# Mutating an antibody against IscX

An arginine on a helix of IscX, an Fe-S assembly protein from Streptomyces, offers a binder two things at once: a positive tip to pair with and a long hydrocarbon stem to lean on. The starting antibody Fv meets it with one aspartate and two leucines.

Target sequence: MRWTDIEEIAAALAEQHPTTRPVTADLVRIRDWAAGLTGFSDDPSRCNARLLESIQLAWSDRTTVREDRAG

Starting design: VH: QITLKESGPTLVKPTQTLTLTCTFSGFSLTTGRVAVSWIRQPPGKALEWLASIFSDDFKSYNPSLKSRLTVTKDTSKNQVVLTMTNMDPVDTATYYCARTDGVGLDYWGQGTLVTVSS VL: DIQMTQSPSSLSTSVGDRVTITCRASQDIINLLAWYQQKPGKAPKLLIYDASNLQSGVASRFSGSGSGTDFTFTISSLQPEDVATYFCQQLYINPSTFGQGTKLEIK

In silico complex, binder last:
Amino acid sequence: MRWTDIEEIAAALAEQHPTTRPVTADLVRIRDWAAGLTGFSDDPSRCNARLLESIQLAWSDRTTVREDRAG
Amino acid sequence: QITLKESGPTLVKPTQTLTLTCTFSGFSLTTGRVAVSWIRQPPGKALEWLASIFSDDFKSYNPSLKSRLTVTKDTSKNQVVLTMTNMDPVDTATYYCARTDGVGLDYWGQGTLVTVSS
Amino acid sequence: DIQMTQSPSSLSTSVGDRVTITCRASQDIINLLAWYQQKPGKAPKLLIYDASNLQSGVASRFSGSGSGTDFTFTISSLQPEDVATYFCQQLYINPSTFGQGTKLEIK
């Protein structure tokens, strides 16, 4: 799993943090949690702020967005 | 208003170490949403990303220059400092600091031209 | 590393003309691309982020489109103040990389 695997990372974050609202996690937290995922094998310095925000949005779609989409 | 300004020497001799300071206002490097980046532009050439630093002191470097670069911050002074070792005439460029807040490099300093010459 | 290739490298056209500049990424970058305007002796200015979103305070004649590897930047009606060099930047993965630029001039 590498930084460019945005949807795979988002799925893993949603599974590992099922009660966390993604909008409440700042980007440095998301970086640390993603780098700590089982099977993650990439250089931590390869992510940037824009990529981390894409992960946050993809994670949001998987956890709390289904309720928003139903509304 | 958000501003950034680069300061440091404008003339450096080959092999010397360049130290540049980015002083910024209108935001602080205390939230995990922003980073400060260093970018350079040789005269008439493309921009090149050098390094970024986050609020938690995490640092990213361009791999092609990593052995020559150090970035640090002083959050209380709203400063970020770039050090680049073993300067060469090919490193002559305008050096910019810029803010990233998740969309791109939305605020830039005016830049400082650093000439590397005997 | 991801290479960003812009075309054309320079363009000379008339006030009021539609301008189109393209940027191609060497691999899929989704929509994580920004466009910048740089006037001589000045820092770049962010115009477009996420390939198509107009930055606050930027004139509506500027637009962007595309995803994946092929991206287009458009000025719908060229104004005299638009004389500048335009760059794309990928923000998908570090090292973040820039296109070589397109120098835009008025005839």
């Amino acid at each position: 799993m590498r930084w460019t695997d945005i949807e795979e990372i988002a799925a893993a974050l949603a599974e590992q943090h099922p009660t966390t609202r993604p909008v409440t996690a700042d980007l440095v937290r998301i970086r640390d949690w993603a780098a700590g995922l089982t099977g993650f094998s990439d250089d931590p310095s390869r992510c940037n702020a824009r990529l981390l925000e894409s992960i946050q949005l993809a994670w949001s779609d998987r956890t709390t967005v289904r309720e928003d989409r139903a509304g | 208003q958000i501003t950034l300004k680069e300061s440091g020497p404008t003339l450096v001799k080959p092999t010397q170490t360049l130290t540049l300071t980015c002083t910024f206002s209108g935001f602080s490097l205390t939230t995990g949403r922003v980073a400060v980046s260093w970018i350079r532009q040789p005269p008439g050439k493309a921009l090149e990303w050098l390094a970024s630093i986050f609020s938690d002191d995490f640092k990213s470097y361009n791999p092609s220059l990593k052995s020559r670069l150090t970035v640090t911050k002083d959050t209380s002074k709203n400063q970020v400092v770039l050090t680049m070792t073993n300067m060469d005439p090919v490193d002559t460029a305008t050096y910019y600091c810029a803010r990233t807040d998740g969309v791109g490099l939305d605020y830039w300093g005016q830049g400082t031209l650093v000439t590397v010459s005997s | 590393d991801i290479q960003m290739t812009q075309s054309p490298s320079s363009l000379s056209t008339s006030v009021g003309d539609r301008v189109t500049i393209t940027c191609r990424a060497s691999q899929d970058i989704i929509n994580l691309l920004a466009w910048y305007q740089q006037k001589p002796g000045k820092a770049p200015k962010l115009l477009i982020y996420d390939a198509s979103n107009l930055q606050s305070g930027v004139a509506s004649r500027f637009s962007g489109s595309g995803s994946g590897t092929d991206f287009t930047f458009t000025i719908s009606s060229l104004q005299p103040e638009d004389v500048a060099t335009y760059f794309c930047q990928q923000l998908y993965i570090n090292p973040s990389t820039f296109g070589q630029g397109t120098k835009l001039e008025i005839k």

All structures and binding effects described here are computed, and none has been measured. H: and L: mark the antibody's heavy and light chains, and target residues have no prefix. Numbering is sequential along each chain. Each mutant is made from the running best and compared with it.

## H:Gly102→Arg

Q: Good or bad for binding: H:Gly102→Arg?

A: Bad, by prediction. In CDR-H3, H:Gly102 only grazes Ala49, Arg50 and Glu53. An arginine could in principle pair with Glu53, but it needs much more room than glycine. The mutant cannot be placed reliably, so crowding is only a guess. The starting design remains the running best.

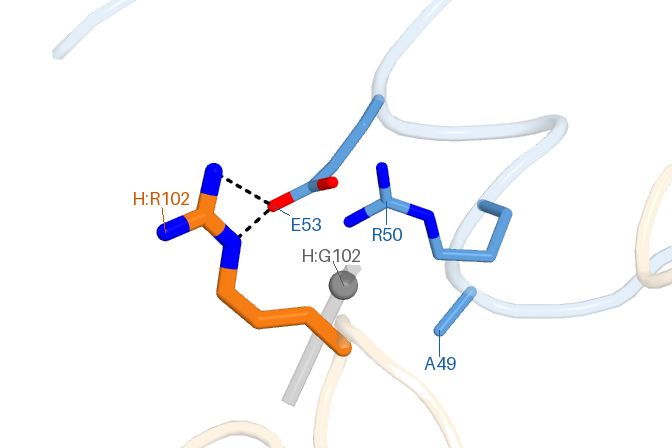
H:Gly102→Arg, with the old residue gray, the new one orange, and the target's Ala49, Arg50 and Glu53 blue. Here and below, any dashes link polar atoms that lie close in one sampled model; only those that persist from model to model count as bonds in the text.

## H:Lys59→Thr

Q: Does H:Lys59→Thr weaken the interaction with the target?

A: No, the predicted interaction tightens. H:Lys59 in CDR-H2 just brushes Ser45, and threonine makes no lasting contact. Elsewhere, L:Tyr92 loses its hydrogen bond to the Thr4 backbone. These contacts do not explain the gain, though shedding a positive charge may suit an arginine-rich site. H:Thr59 is carried forward.

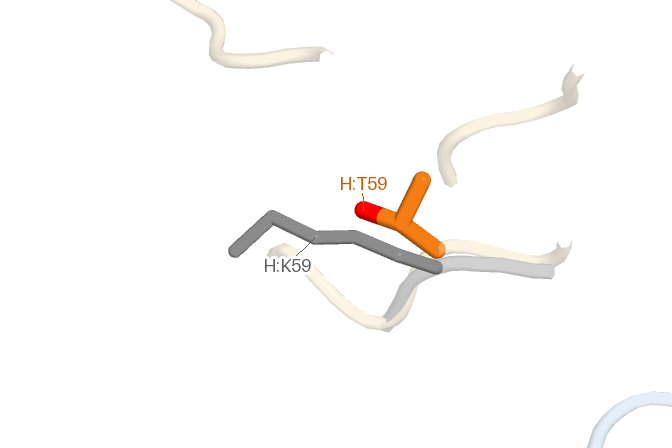
H:Lys59→Thr, with no target residue near enough to draw.

## H:Gly102→Arg in the H:Thr59 background

Q: So if I introduce H:Gly102→Arg now, does binding go down?

A: Yes, predicted binding drops sharply. In the running best, the backbone of H:Gly102 hydrogen-bonds to Arg50, whereas the mutant has no dependable bound arrangement. In these surroundings, a long side chain may hinder the loop's close approach. Glycine stays.

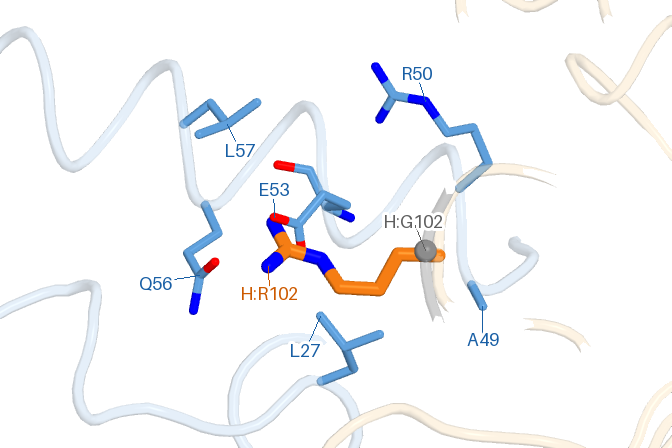
H:Gly102→Arg laid onto the earlier design's pose, near Ala49, Arg50, Glu53 and Gln56.

## H:Thr100→Leu

Q: What does H:Thr100→Leu do to affinity for the target?

A: It greatly lowers the predicted affinity. H:Thr100 in CDR-H3 lies just within reach of Ala49. Leucine adds bulk and removes a hydroxyl, which this version of the antibody may not accommodate, but the modelled complex is too uncertain to show a cause. The running best is unchanged.

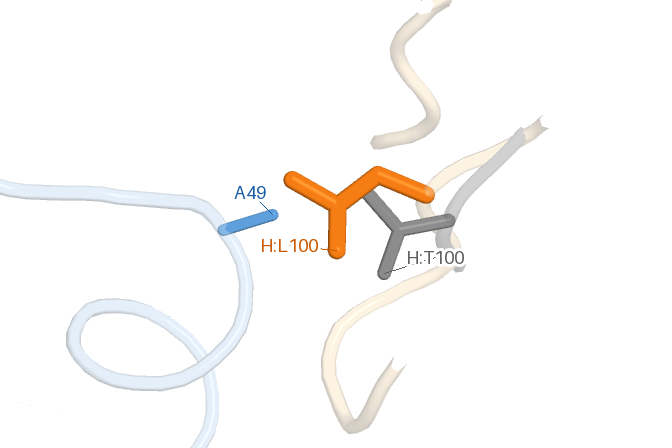
H:Thr100→Leu laid onto the earlier design's pose, beside Ala49.

## H:Asp56→Glu and H:Val103→Phe

Q: Is binding better after H:Asp56→Glu and H:Val103→Phe, or not?

A: It is not; the prediction is far worse. H:Asp56 rests against Val28 and forms a salt bridge with Arg31, close to the like charge of Asp32. H:Val103 skims Arg50. A longer acid might upset that charge arrangement, or the new ring might crowd CDR-H3. With no trustworthy pose and neither mutation tested alone, the cause stays open. Both are dropped.

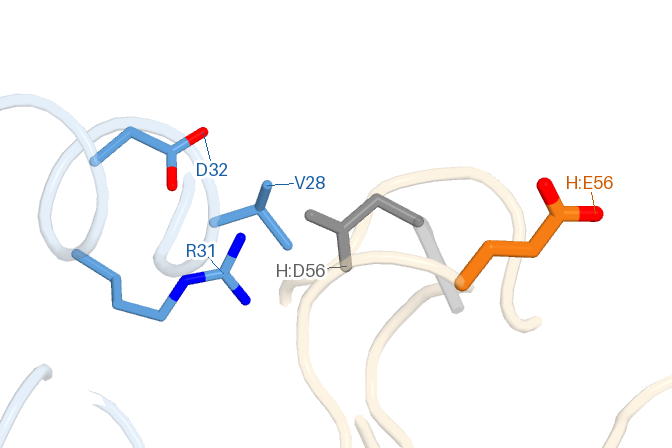
H:Asp56→Glu laid onto the earlier design's pose, with Val28, Arg31 and Asp32.

## H:Ser60→Tyr and H:Thr100→Ile

Q: Good or bad for binding: H:Ser60→Tyr with H:Thr100→Ile?

A: Very bad, as computed. The small H:Ser60 sits against Ser45 and hydrogen-bonds to its backbone, a fit that tyrosine is unlikely to reproduce. Isoleucine also adds bulk near Ala49. The mutant finds no convincing placement, and either mutation could be responsible. Neither is kept.

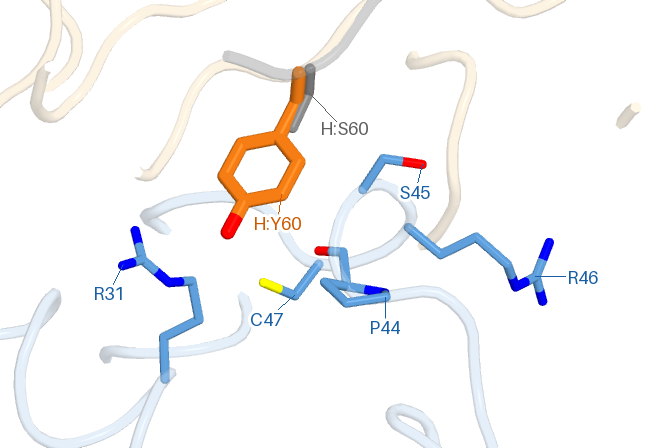
H:Ser60→Tyr laid onto the earlier design's pose, near Pro44, Ser45, Arg46 and Cys47.

## H:Gly32→Asn and H:Ser60→Thr

Q: Do H:Gly32→Asn and H:Ser60→Thr weaken the interaction?

A: Yes, they are predicted to weaken it greatly. H:Gly32 in CDR-H1 bonds backbone to backbone with Leu27, an approach that a side chain could obstruct. Threonine retains the hydroxyl of H:Ser60 but adds a methyl near Ser45. Either spot may be short of room, although the new contacts cannot be established. Both mutations are discarded.

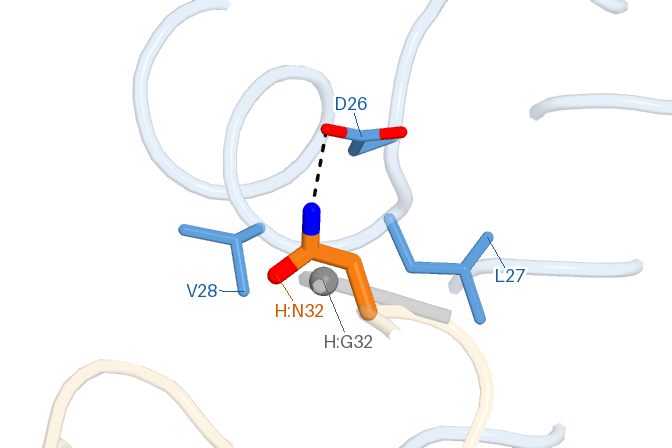
H:Gly32→Asn beside Asp26, Leu27 and Val28.

## H:Arg33→Phe

Q: So if I introduce H:Arg33→Phe, does binding go down?

A: Yes, computed binding falls steeply. H:Arg33 forms a salt bridge with Glu53 and a hydrogen bond with Gln56. A phenyl ring can supply neither, which plausibly explains why the mutant lacks a well-defined pose. Arginine stays.

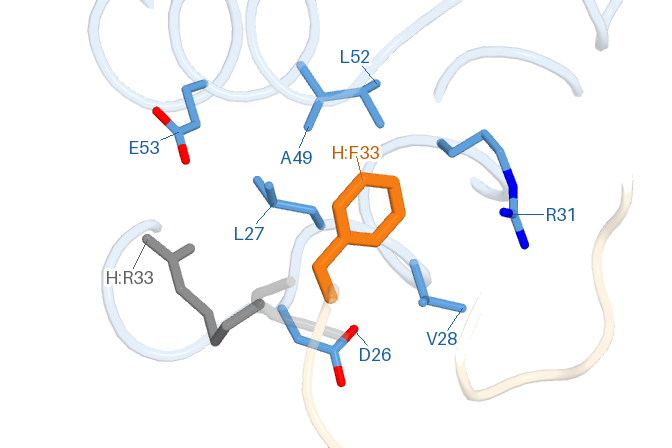
H:Arg33→Phe with Leu27, Val28, Ala49, Leu52 and Glu53.

## H:Phe54→Asp

Q: What does H:Phe54→Asp do to affinity?

A: It lowers the expected affinity by a wide margin. H:Phe54 in CDR-H2 covers a hydrophobic patch made of Val28, Ala49 and Leu52. The mutant's placement is uncertain, but aspartate would presumably cover less of the patch and bring a charge that is costly to bury. Phenylalanine is retained.

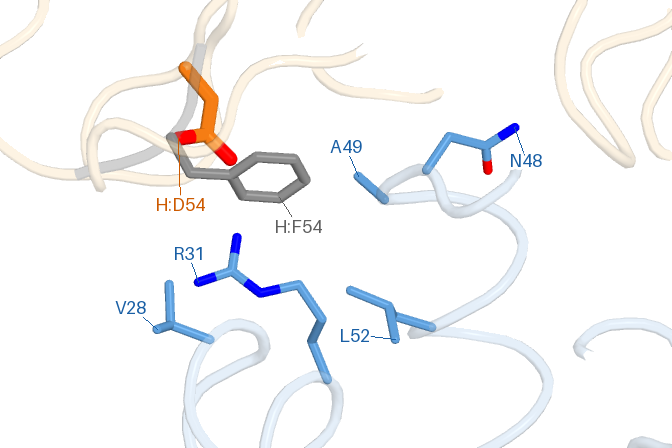
H:Phe54→Asp with Val28, Arg31, Ala49 and Leu52.

## L:Ile93→Met

Q: Is binding better after L:Ile93→Met, or not?

A: No, it is predicted to be much worse. L:Ile93 in CDR-L3 nestles against Thr4 and Arg46, and no reliable complex emerges with methionine. Both side chains are hydrophobic, so the compact, branched shape of isoleucine may be what counts. The running best stands.

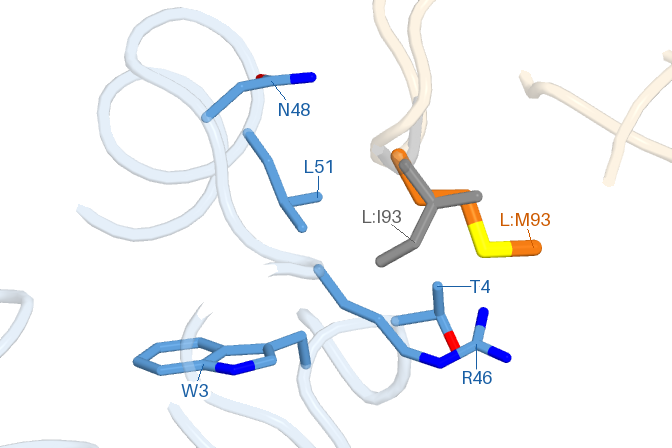
L:Ile93→Met near Trp3, Thr4 and Arg46.

## H:Phe58→Leu

Q: Good or bad for binding: H:Phe58→Leu?

A: Bad, with a large predicted loss. The ring of H:Phe58 spans Arg31, Pro44 and Ser45. Leucine probably lacks the broad, flat face needed to reach across them, though its own contacts remain unresolved. The ring stays.

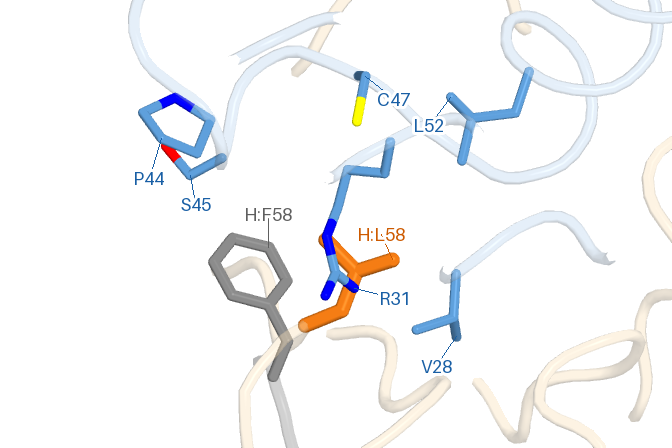
H:Phe58→Leu laid onto the earlier design's pose, near Arg31, Pro44 and Ser45.

## H:Ala35→Gln and H:Gly102→Arg

Q: Do H:Ala35→Gln and H:Gly102→Arg weaken the interaction?

A: No, the modelled interaction tightens. H:Ala35 has no consistent target contact, while glutamine reaches far enough to hydrogen-bond to the Ala49 backbone. H:Arg102 keeps the backbone bond to Arg50 and lies against Glu53. Meanwhile, H:Arg33 loses its salt bridge with Glu53, and H:Phe54 comes off Ala49.

Arginine alone fares far worse in this same background, so the glutamine makes the difference, perhaps by anchoring a fit that leaves room for it. Whether glutamine would help alone is untested. Both mutations join the running best.

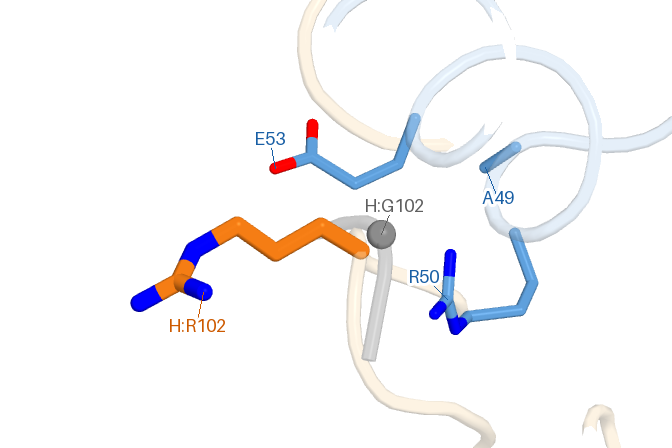
H:Gly102→Arg with Ala49, Arg50 and Glu53.

## H:Thr100→Leu and L:Tyr92→Ile

Q: So if I introduce H:Thr100→Leu with L:Tyr92→Ile, does binding go down?

A: No, predicted binding goes up. Where threonine only grazes Ala49, H:Leu100 presses against both Asn48 and Ala49. L:Ile92 meets Thr4 as the tyrosine does, and L:Asn94 gains a backbone hydrogen bond to Arg46.

Leucine on its own does poorly in the earlier design, so its value seems to depend on context. H:Gln35, H:Arg102 or L:Ile92 could be enabling it, and the gain cannot be assigned to either new mutation. Both are carried forward.

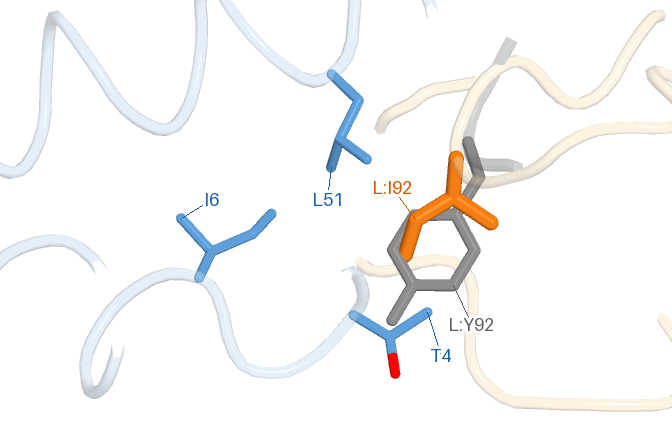
L:Tyr92→Ile with Thr4, Ile6 and Leu51.

## H:Phe54→Gln and L:Leu91→Trp

Q: What do H:Phe54→Gln and L:Leu91→Trp do to affinity?

A: They lower the computed affinity severely. H:Phe54 now lies against Val28, Arg31 and Leu52, whereas glutamine merely brushes Leu27 and Ala49. L:Trp91 leans on Asn48 but loses the leucine's backbone bond to that residue and its packing against Arg50.

The antibody shifts. H:Arg33 regains Glu53 and Gln56, but H:Gly32 loses its bond to Leu27 and H:Gln35 lets go of Ala49. Lost hydrophobic cover and added bulk could each contribute. Neither mutation is kept.

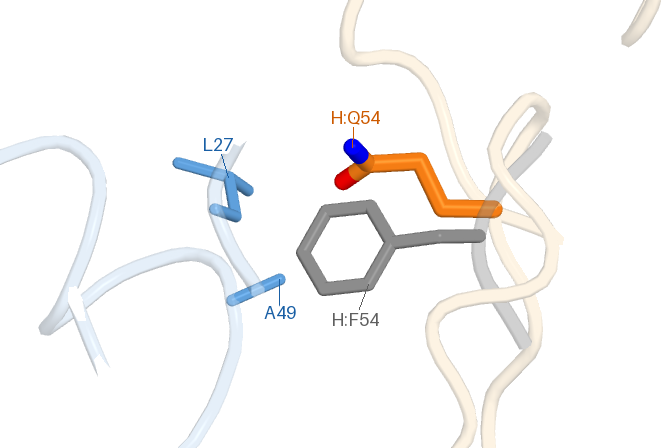
H:Phe54→Gln near Leu27 and Ala49, with the old binder laid onto the new pose.

## L:Ile30→Met

Q: Is binding better after L:Ile30→Met, or not?

A: Not better; the prediction is about the same. In CDR-L1, methionine settles against Ile6, which isoleucine scarcely reaches. The added contact may be too peripheral to matter, or may be offset by the cost of ordering a flexible side chain. Isoleucine stays.

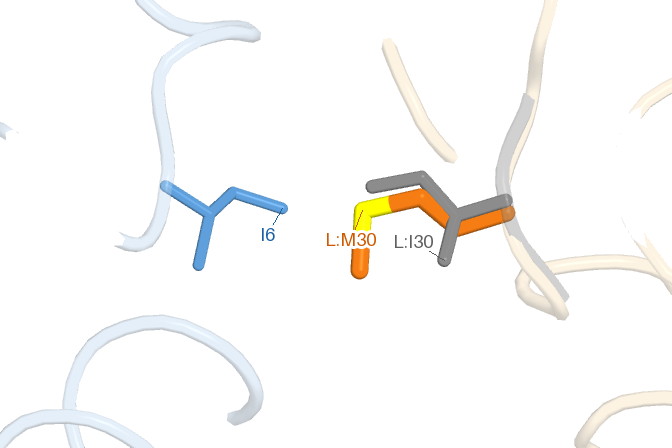
L:Ile30→Met beside Ile6.

## L:Asp50→Pro and L:Leu91→Ile

Q: Good or bad for binding: L:Asp50→Pro with L:Leu91→Ile?

A: Very bad, according to the prediction. Proline removes the salt bridge from CDR-L2 to Arg50, while L:Ile91 preserves the leucine's contacts with Asn48 and Arg50. The antibody moves, gaining contacts through H:Asp57 and H:Phe58. It loses the hydrogen bonds from H:Gly32 to Leu27 and H:Gln35 to Ala49, and H:Phe54 leaves Leu52. The missing salt bridge is a likely contributor, though it is not tested separately. Both mutations are dropped.

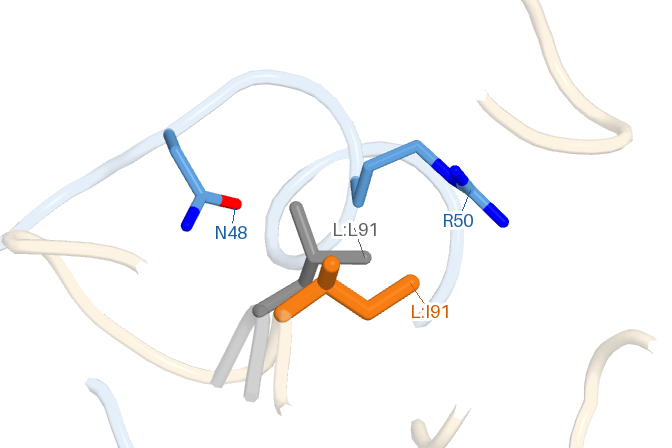
L:Leu91→Ile with Asn48 and Arg50.

## L:Leu91→Trp and L:Ile93→Asp

Q: Do L:Leu91→Trp and L:Ile93→Asp weaken the interaction?

A: Yes, the predicted interaction weakens. L:Trp91 keeps the leucine's contacts and adds packing against Asn48. L:Asp93 gains a salt bridge with Arg46 but gives up the isoleucine's packing against Trp3, Thr4 and Arg46.

H:Phe54 and H:Ser60 pick up contacts with Cys47, while packing is lost between H:Asp56 and Val28, H:Ser60 and Ser45, and H:Leu100 and Asn48. The new charge pair may not repay the lost packing, although tryptophan could also be responsible. Neither mutation is kept.

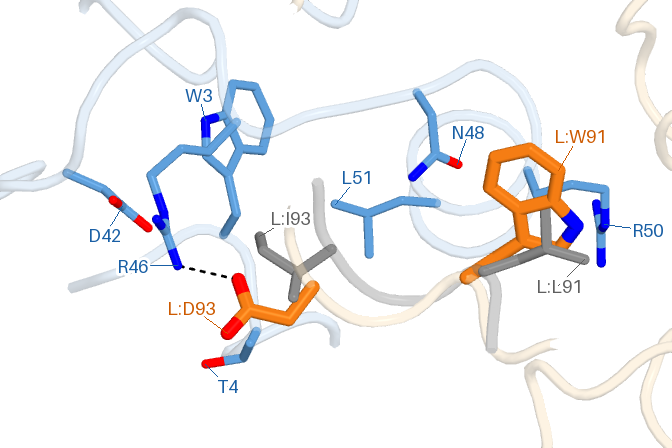
L:Ile93→Asp and L:Leu91→Trp with Trp3, Thr4, Arg46, Asn48 and Arg50.

## The resulting design

The overall best carries H:Ala35→Gln, H:Lys59→Thr, H:Thr100→Leu, H:Gly102→Arg and L:Tyr92→Ile. It is predicted to bind far better than the start, and its interface is modelled with confidence.

Final sequence: VH: QITLKESGPTLVKPTQTLTLTCTFSGFSLTTGRVQVSWIRQPPGKALEWLASIFSDDFTSYNPSLKSRLTVTKDTSKNQVVLTMTNMDPVDTATYYCARLDRVGLDYWGQGTLVTVSS VL: DIQMTQSPSSLSTSVGDRVTITCRASQDIINLLAWYQQKPGKAPKLLIYDASNLQSGVASRFSGSGSGTDFTFTISSLQPEDVATYFCQQLIINPSTFGQGTKLEIK

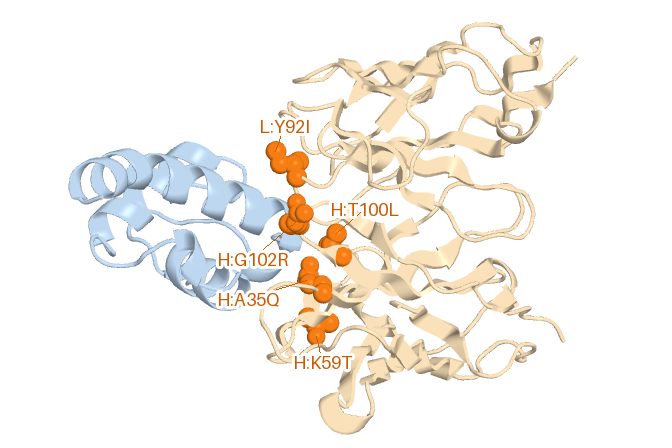
The whole final complex, with the target pale blue, the binder pale orange and the side chains that differ from the start as orange spheres.

## What IscX wants from a binder

Around Arg50, the predictions favor an acid at L:Asp50 and aliphatic packing from L:Leu32 and L:Leu91. Around Val28 and Arg31, they favor aromatic rings at H:Phe54 and H:Phe58 beside the short acid H:Asp56. A branched hydrophobe, L:Ile93, suits the surface formed by Trp3, Thr4 and Arg46.

The target's backbone carries much of the remaining interface. The small H:Gly32 and H:Ser60 approach closely enough to bond to it, and the amide-bearing H:Gln35 and L:Asn94 engage it at Ala49 and from Ser45 to Cys47. Larger CDR-H3 residues are favored only in company: H:Arg102 with H:Gln35, and H:Leu100 with both of those and L:Ile92. Neutral H:Thr59 is preferred to lysine despite making no lasting contact.

The predictions argue against polar replacements for H:Phe54, a smaller residue at H:Phe58, methionine at L:Ile93 and phenylalanine at H:Arg33. Less directly, paired mutations warn against enlarging H:Gly32, H:Ser60 or L:Leu91, removing the acid that meets Arg50, or trading the packing of L:Ile93 for a salt bridge.